# Editing a Nanobody Against a PqqD Family Protein

The target is a PqqD family protein from Eubacteriales.

Target sequence: MKIKDGFIYRQVAGQHVVIPVGENIADFNGIVNLNETAAFMWLKLQEGSSQEQLVAALQNEFDVDAQQALQDVAAFVQDLRELKAIADE

Starting nanobody, numbered sequentially along the chain: QVQLVESGGALVQPGGSLRLSCAASGFISSDNAWRWYRQAPGKEREWVAGMSSGRMITSYEDSVKGRFTISRDDARNTVYLQMNSLKPEDTAVYYCNVEYERDYWGQGTQVTVSS

In silico complex, binder last:
């Protein structure tokens, strides 16, 4: 799984934002905001990651158990599919 | 089945704040995205803000960024729109929207920003 080209991540005034550029501008009508765990996962997925790697990374970075990490990864992947931001098989 | 009821609309001075609520009844899947729209007199309904079904992603129309915040309380099955630094051009009927098998809309709540 990997973030598609055409998105720029920035941290602005403590807010995690993603800016769609080029052909992606119309999909969510502008800048999107990520919560803290989502921003962490976004940055990992910019390099490419498996679900298992994301779960492990979340547990290493945050105080969550494996079940909670799996749920957060699944919810975020679903959110990225709604945003059309993920290149997935 | 699914009913959406908006509340919290009021008359407020420019620079003021309001918090709109959208309460849902019936069974709504956690897989649904939530959106706020608004419609000023004589204009088309326009999208204002959205929250992804996983709740980790939000987005806003350009004119409201930094002023409006969408949030969600799952225990109350309610979505909020916190509106700060209100301007006269924010005057509109505000609607919440959920897509669950089809689009569901509330009846709207009137926000009036007047000096």
């Amino acid at each position: 799984m990997k973030i598609k080209d055409g998105f720029i991540y920035r941290q602005v005034a403590g807010q995690h934002v993603v800016i769609p550029v080029g052909e992606n501008i119309a999909d969510f009508n502008g800048i999107v905001n990520l919560n803290e765990t989502a921003a962490f996962m976004w940055l990992k997925l910019q390099e490419g990651s498996s679900q298992e790697q994301l779960v492990a990374a979340l547990q290493n970075e945050f105080d969550v158990d494996a079940q909670q990490a799996l749920q957060d990864v699944a919810a975020f992947v679903q959110d990225l599919r709604e945003l059309k931001a993920i290149a997935d098989e | 089945q699914v009913q959406l009821v908006e509340s919290g609309g009021a008359l407020v001075q420019p620079g003021g704040s309001l918090r709109l609520s959208c309460a849902a009844s019936g069974f709504i899947s956690s897989d649904n995205a939530w959106r706020w729209y608004r419609q000023a007199p004589g204009k088309e309904r326009e999208w204002v803000a959205g929250m992804s079904s996983g709740r980790m992603i939000t987005s806003y129309e350009d004119s409201v960024k930094g002023r409006f915040t969408i949030s969600r309380d799952d225990a109350r099955n309610t979505v909020y729109l916190q509106m700060n630094s209100l301007k006269p051009e924010d005057t509109a009927v505000y609607y919440c929207n959920v897509e669950y098998e089809r689009d569901y809309w509330g009846q709207g709540t009137q926000v009036t920003v007047s000096s």

All structures and binding changes here are computational predictions, not measurements.

## Candidate 1

Binding is evaluated for D31Y, G54N and T58S, which together are predicted to hurt it. The edits replace an acid with an aromatic ring in CDR1, the nanobody's first binding loop, and enlarge a glycine and trim a threonine in CDR2. Neither sequence has a reliable placement on the target, so contacts cannot explain the loss. The starting sequence remains the working design.

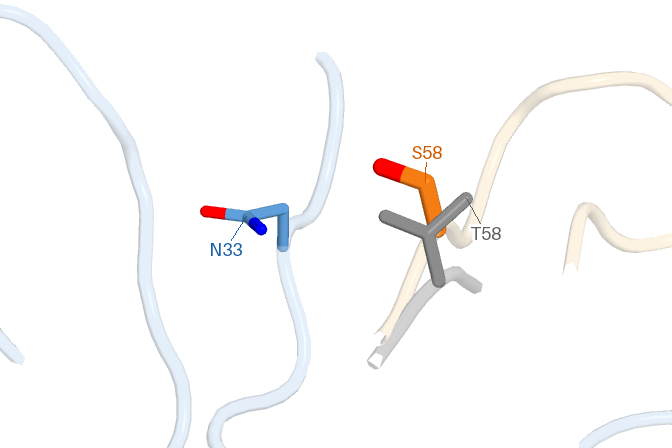
T58S beside target Asn33, with the old side chain in gray, the new one in orange and the target in blue. In every panel, a dashed line is a polar contact in that particular model; the text follows the consensus of the predictions, so the two can differ.

## Candidate 2

In a word, the prediction for S52F with M56R is worse. Within CDR2, a small polar side chain becomes aromatic, and a flexible hydrophobic one becomes positively charged. The binding geometry is still uncertain, and either edit could be responsible. Both are dropped.

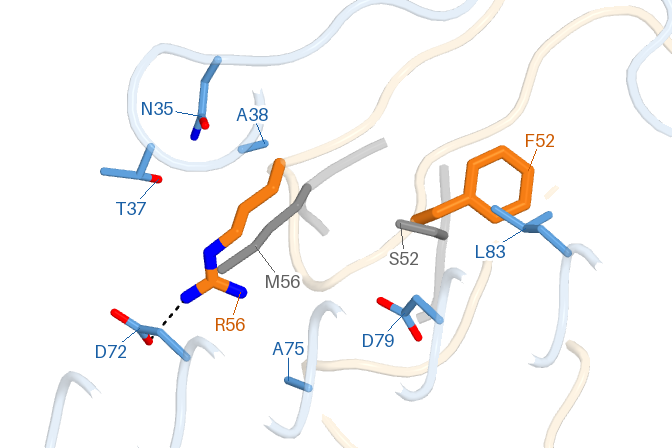
M56R and S52F with target residues including Asn35, Ala38, Asp72 and Asp79.

## Candidate 3

In this model, D31R, G54M and R55G appear to leave the nanobody worse at binding the target. In effect, an arginine moves from CDR2 to CDR1, displacing an acid, while a flexible glycine shifts along by one position. No dependable contacts emerge to account for the result, and the working design stands.

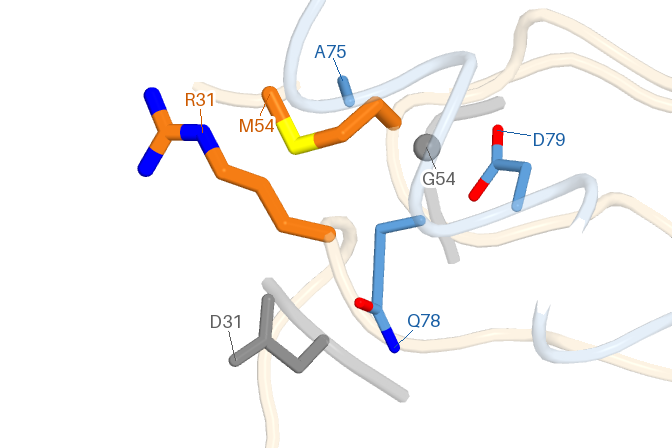
G54M and D31R with target Ala75, Gln78 and Asp79.

## Candidate 4

Evaluated together, S52R, S53K and M56E lower predicted binding. All three put charges at neutral CDR2 positions. Charged groups are costly to bury without partners, but the complex is too uncertain to show whether that happens here. The edits are discarded.

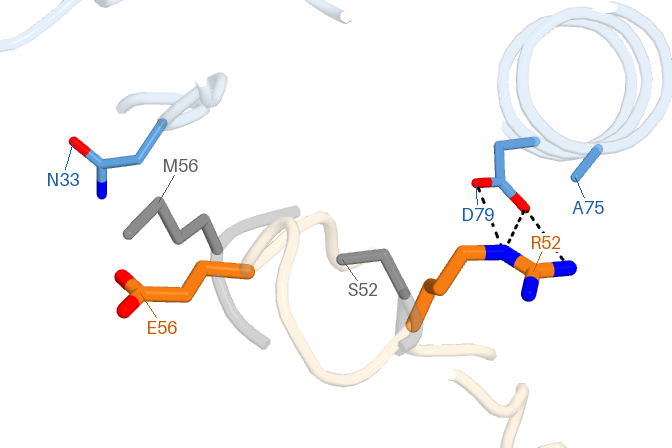
M56E and S52R with target Asn33, Ala75 and Asp79, the old binder superimposed on the new pose.

## Candidate 5

The one-word summary of S53R, G54H and T58S is neutral, with predicted binding about the same. CDR2 gains bulk at positions 53 and 54 and loses a methyl group at 58, yet still finds no well-defined seat on the target. The working design is unchanged.

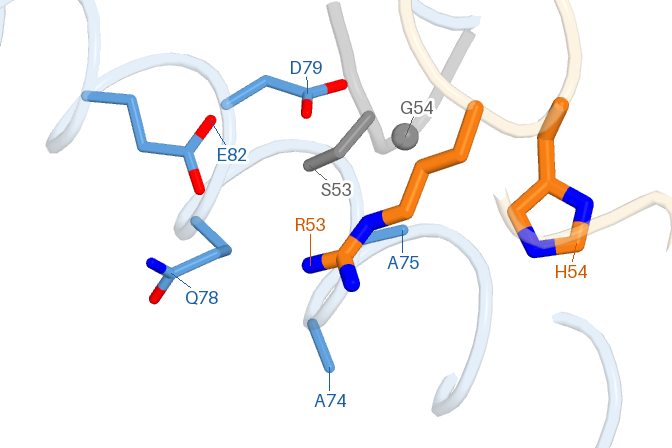
S53R and G54H with target Ala74, Ala75, Gln78, Asp79 and Glu82.

## Candidate 6

As modelled, S52H, S53H and I57R make a poorer binder. Two CDR2 serines become imidazole rings, and a branched hydrocarbon becomes a long, charged side chain. Without a trustworthy complex before or after, the cause stays open. None of the edits is kept.

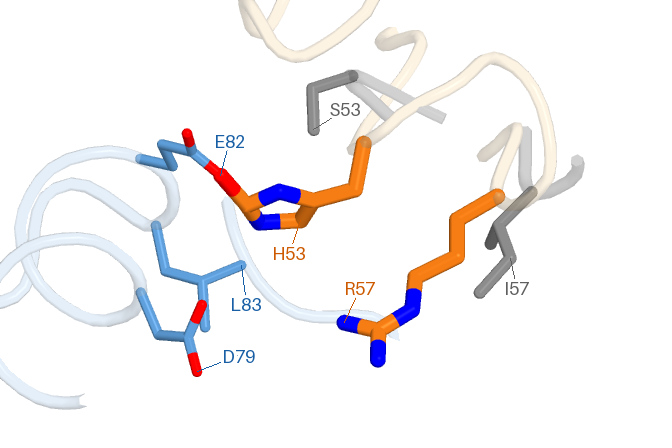
I57R and S53H with target Asp79, Glu82 and Leu83, the old binder overlaid on the new pose.

## Candidate 7

Binding is assessed for D31T, S52R and S53E, which are computed to weaken it. CDR1 loses a negative charge, while CDR2 gains adjacent opposite charges. The nanobody's placement remains unresolved and offers no explanation, so the starting sequence continues as the working design.

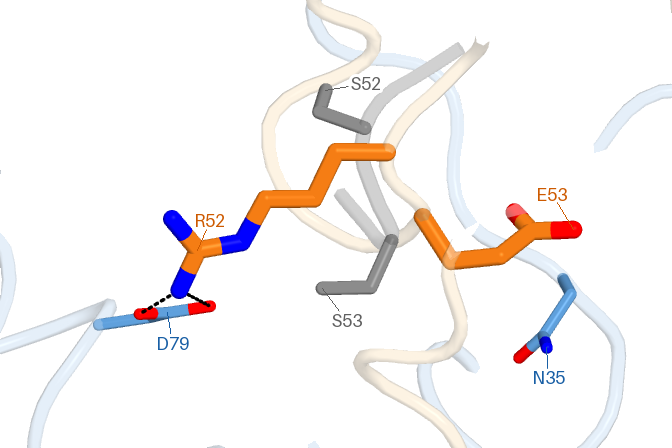
S52R and S53E with target Asn35 and Asp79, the old binder aligned to the new pose.

## Candidate 8

For N32Y with S52L, the prediction in a word is better. The nanobody now adopts a well-defined position, with Leu52 in CDR2 resting against target Phe28, Asp79 and Glu82. Nearby, binder Ile57 meets target Val32, Leu34 and Phe76, and binder Thr58 pairs its backbone with that of target Asn33.

Leucine plausibly offers the target's Phe28 ring a nonpolar surface that serine lacks. Tyr32 in CDR1 makes no lasting target contact, but it could shape the loop, so neither edit earns sole credit. Both enter the working design.

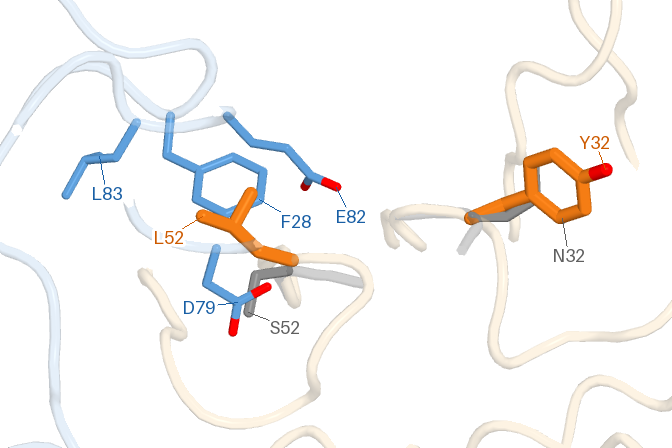
S52L and N32Y with target Phe28, Asp79, Glu82 and Leu83.

## Candidate 9

In this model, S53Y, R55P and T58S appear to leave binding far worse, and the defined arrangement is lost. In the working design, Ser53 hydrogen-bonds to target Gln78 and Glu82, the Arg55 backbone bonds to target Asp79, and Thr58 pairs with target Asn33. Proline has no backbone amide hydrogen to donate, and tyrosine may crowd the serine's site. Either could contribute to the loss, and all three edits are rejected.

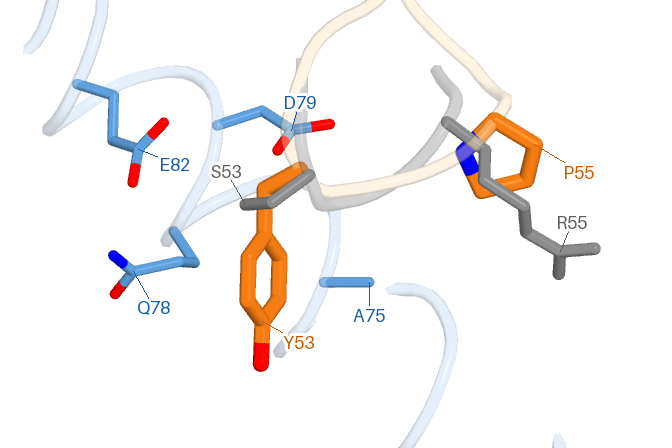
S53Y and R55P with target Ala75, Gln78, Asp79 and Glu82.

## Candidate 10

When S30T, L52Y and S53T are evaluated, predicted binding falls. Tyr52 still lies against target Asp79 and Glu82 and reaches Leu83, but gives up leucine's contact with Phe28. Thr53 keeps serine's bonds to target Asp79 and Glu82, while the hydrogen bond to Gln78 becomes simple packing. In CDR1, position 30 loses a glancing touch on that same glutamine. The lost ring contact and hydrogen bond are both plausible costs. The working design stands.

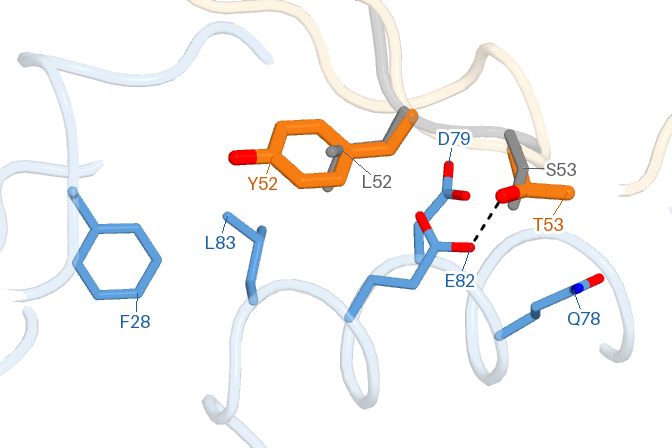
L52Y and S53T with target Phe28, Gln78, Asp79, Glu82 and Leu83.

## Candidate 11

Summed up in a word, I28A with S53P is predicted to be neutral. Binder position 28 has no persistent target contact in either form. Pro53 gives up serine's hydrogen bonds and only grazes target Gln78 and Asp79, while binder Glu99 comes near the like-charged target Glu82. The contacts alone would suggest a loss, so proline's stiffening of the loop may compensate. Neither edit is adopted here.

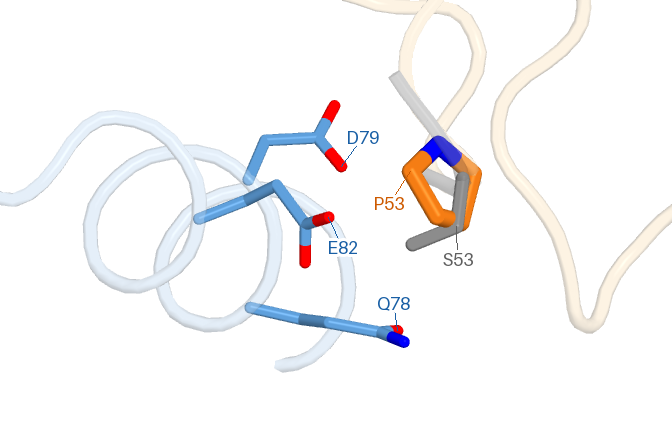
S53P with target Gln78, Asp79 and Glu82.

## Candidate 12

The model suggests that G54I, I57R and T58Q leave a much poorer binder, with no reliable placement. Previously, Ile57 sits against the target's hydrophobic Val32, Leu34 and Phe76, and the backbones of Gly54 and Thr58 bond to target Asp79 and Asn33, respectively. Forcing arginine's charge into that nonpolar patch is a likely penalty, though a branched residue replacing glycine could also strain the loop. The candidate is set aside.

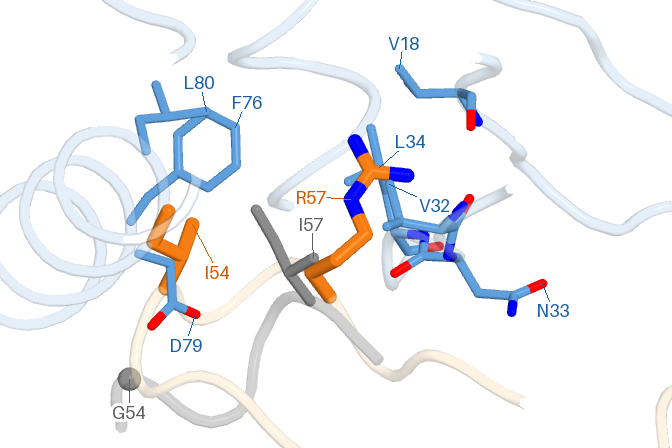
I57R and G54I laid onto the earlier design's pose, with target residues including Val32, Leu34, Phe76 and Asp79.

## Candidate 13

Binding is evaluated for S53A, G54E and S59K, which are predicted to hurt it severely, leaving the complex ill defined. The working design's Ser59 fits against target Phe28 and Val32 and hydrogen-bonds to the backbone of target Ile31, a setting probably too tight for lysine. Glu54 may also repel target Asp79, to which glycine bonds, and Ala53 lacks serine's hydroxyl. These effects cannot be separated, and the edits are dropped.

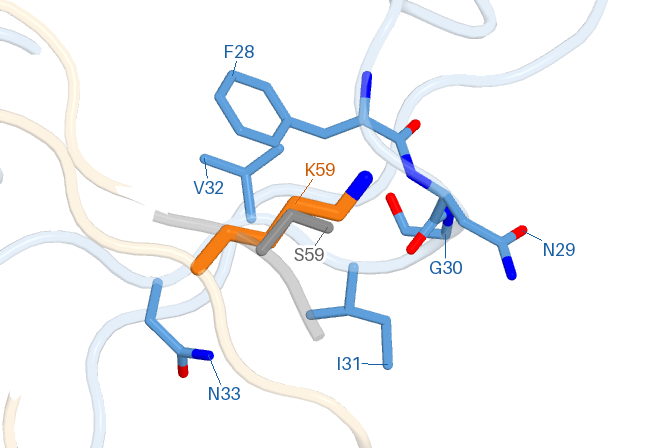
S59K with the target stretch from Phe28 to Asn33.

## Candidate 14

In a word, the computed effect of G50I with I57F is neutral. Ile50 presses on target Phe28, which glycine only brushes. Phe57 keeps isoleucine's packing partners and adds target Ala38, Trp42, Leu80 and Leu83. However, its backbone bond to target Asp79 disappears, and the binder's framework residue Trp47 loses contact with Phe28. Gains and losses may cancel, so broader contact need not mean a better design. The working design keeps Gly50 and Ile57.

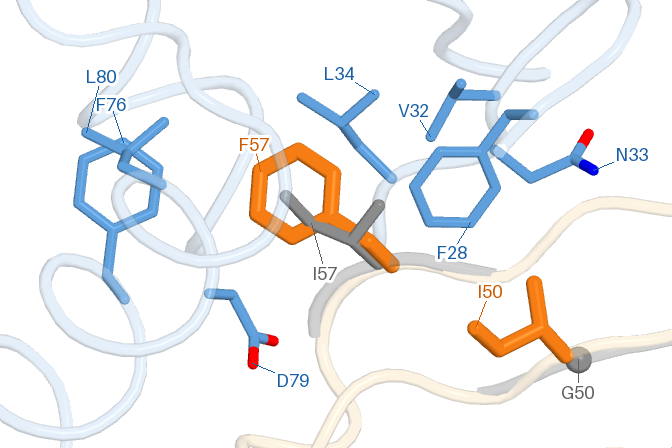
I57F and G50I with target residues including Phe28, Val32, Leu34, Phe76 and Leu80.

## Candidate 15

In this model, A33I, S53P and G54S appear to leave the nanobody better at binding. Ile33 in CDR1 settles against target Glu82, which alanine scarcely reaches. Ser54 retains glycine's backbone bond to target Asp79, adds a side-chain hydrogen bond to it and rests on target Ala75. Binder Ile57 also extends its packing to target Leu83.

In exchange, Pro53 forfeits serine's hydrogen bonds, Leu52 leaves target Glu82, and the Met56 and Ile57 backbones release target Asp79. Since S53P is neutral alongside I28A, the gain plausibly involves Ile33 or Ser54, although neither is tested alone. All three edits join the working design.

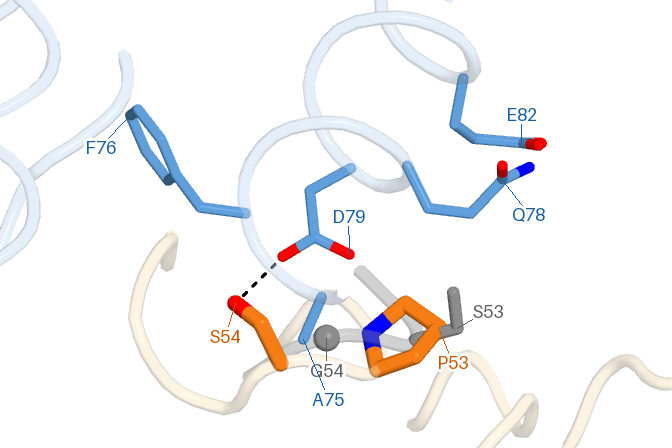
G54S and S53P with target Ala75, Phe76, Gln78, Asp79 and Glu82.

## Candidate 16

Assessed as a set, R35T, G50K and I57T sharply reduce predicted binding, and the nanobody's position becomes uncertain. Beforehand, Arg35 and Gly50 lightly touch target Phe28, while Ile57 covers target Val32, Leu34, Phe76, Asp79 and Leu83. The smaller, polar threonine probably suits this largely oily surface poorly, consistent with the setback involving arginine and the tolerance of phenylalanine. Lys50 could also crowd the target's Phe28. The edits are rejected.

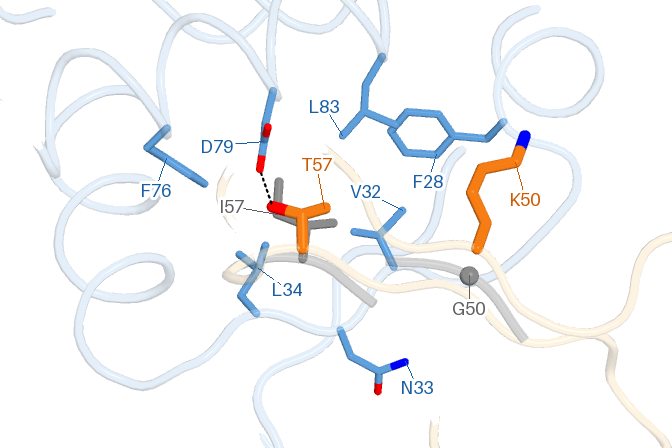
I57T and G50K with target residues including Phe28, Val32, Leu34, Phe76 and Leu83.

## Candidate 17

For R55K, Y100K and D103E, the one-word prediction is better. Arg55 in CDR2 only skims target Asp79, and Lys55 makes no consistent contact. Positions 100 and 103 in CDR3 have no stable target partner before or after. Direct contacts therefore do not explain the gain, which might reflect loop shape or overall charge. All three edits are carried forward.

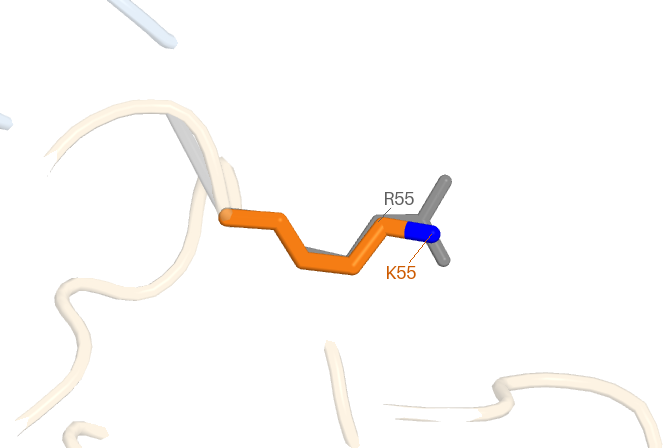
R55K, with no target residue near enough to draw.

## Candidate 18

As modelled, I28A, S30N and W34S make a stronger binder. None of these CDR1 positions engages the target steadily in either form, but neighbouring Arg35 gains a salt bridge with target Asp27. Removing the bulky tryptophan may let that arginine reposition, though the three edits are not separated. They all enter the working design.

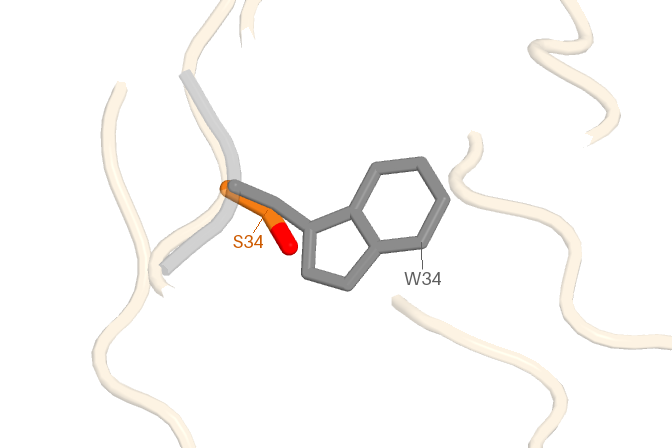
W34S, with no target residue within drawing range.

## What this target wants from a binder

Candidate 18 is the best design overall, with far better predicted binding than the start. It carries I28A, S30N, N32Y, A33I, W34S, S52L, S53P, G54S, R55K, Y100K and D103E.

Final sequence: QVQLVESGGALVQPGGSLRLSCAASGFASNDYISRWYRQAPGKEREWVAGMLPSKMITSYEDSVKGRFTISRDDARNTVYLQMNSLKPEDTAVYYCNVEKEREYWGQGTQVTVSS

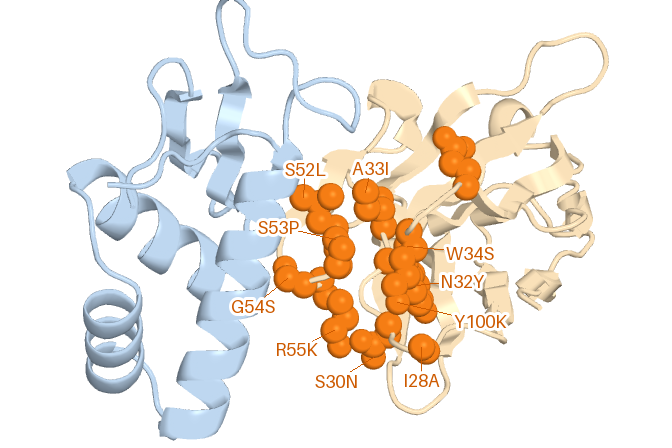
The whole final complex, with the target in pale blue, the binder in pale orange and side chains that differ from the start as orange spheres.

The final interface is confidently modelled and rests mainly on CDR2. The predictions favor a hydrophobic side chain at binder position 57, facing target Val32, Leu34, Phe76 and Leu83, and isoleucine appears sufficient. Binder Met56 adds packing against target Ala38, Met41 and Phe76, while binder Leu52, Ile33 and Trp47 gather around target Phe28.

Around this core, the predictions favor small polar residues and backbone pairing. Binder Ser54 hydrogen-bonds to target Asp79, and Ser59 to the backbone of target Ile31. The backbones of binder Met56 and Thr58 pair with target Asn35 and Asn33, respectively, and a positive charge at binder position 35 complements target Asp27.

The predictions disfavor combinations that put a charged or polar residue at binder position 57, lysine at 50 or 59, a large side chain at 54 or proline at 55. Candidates with a charge at 56, or a charge or ring at 52, also fare poorly. Each warning is inferred from grouped edits, but together they point to a CDR2 that keeps its core nonpolar, its hydrogen-bonding side chains small and its backbone free to pair with the target.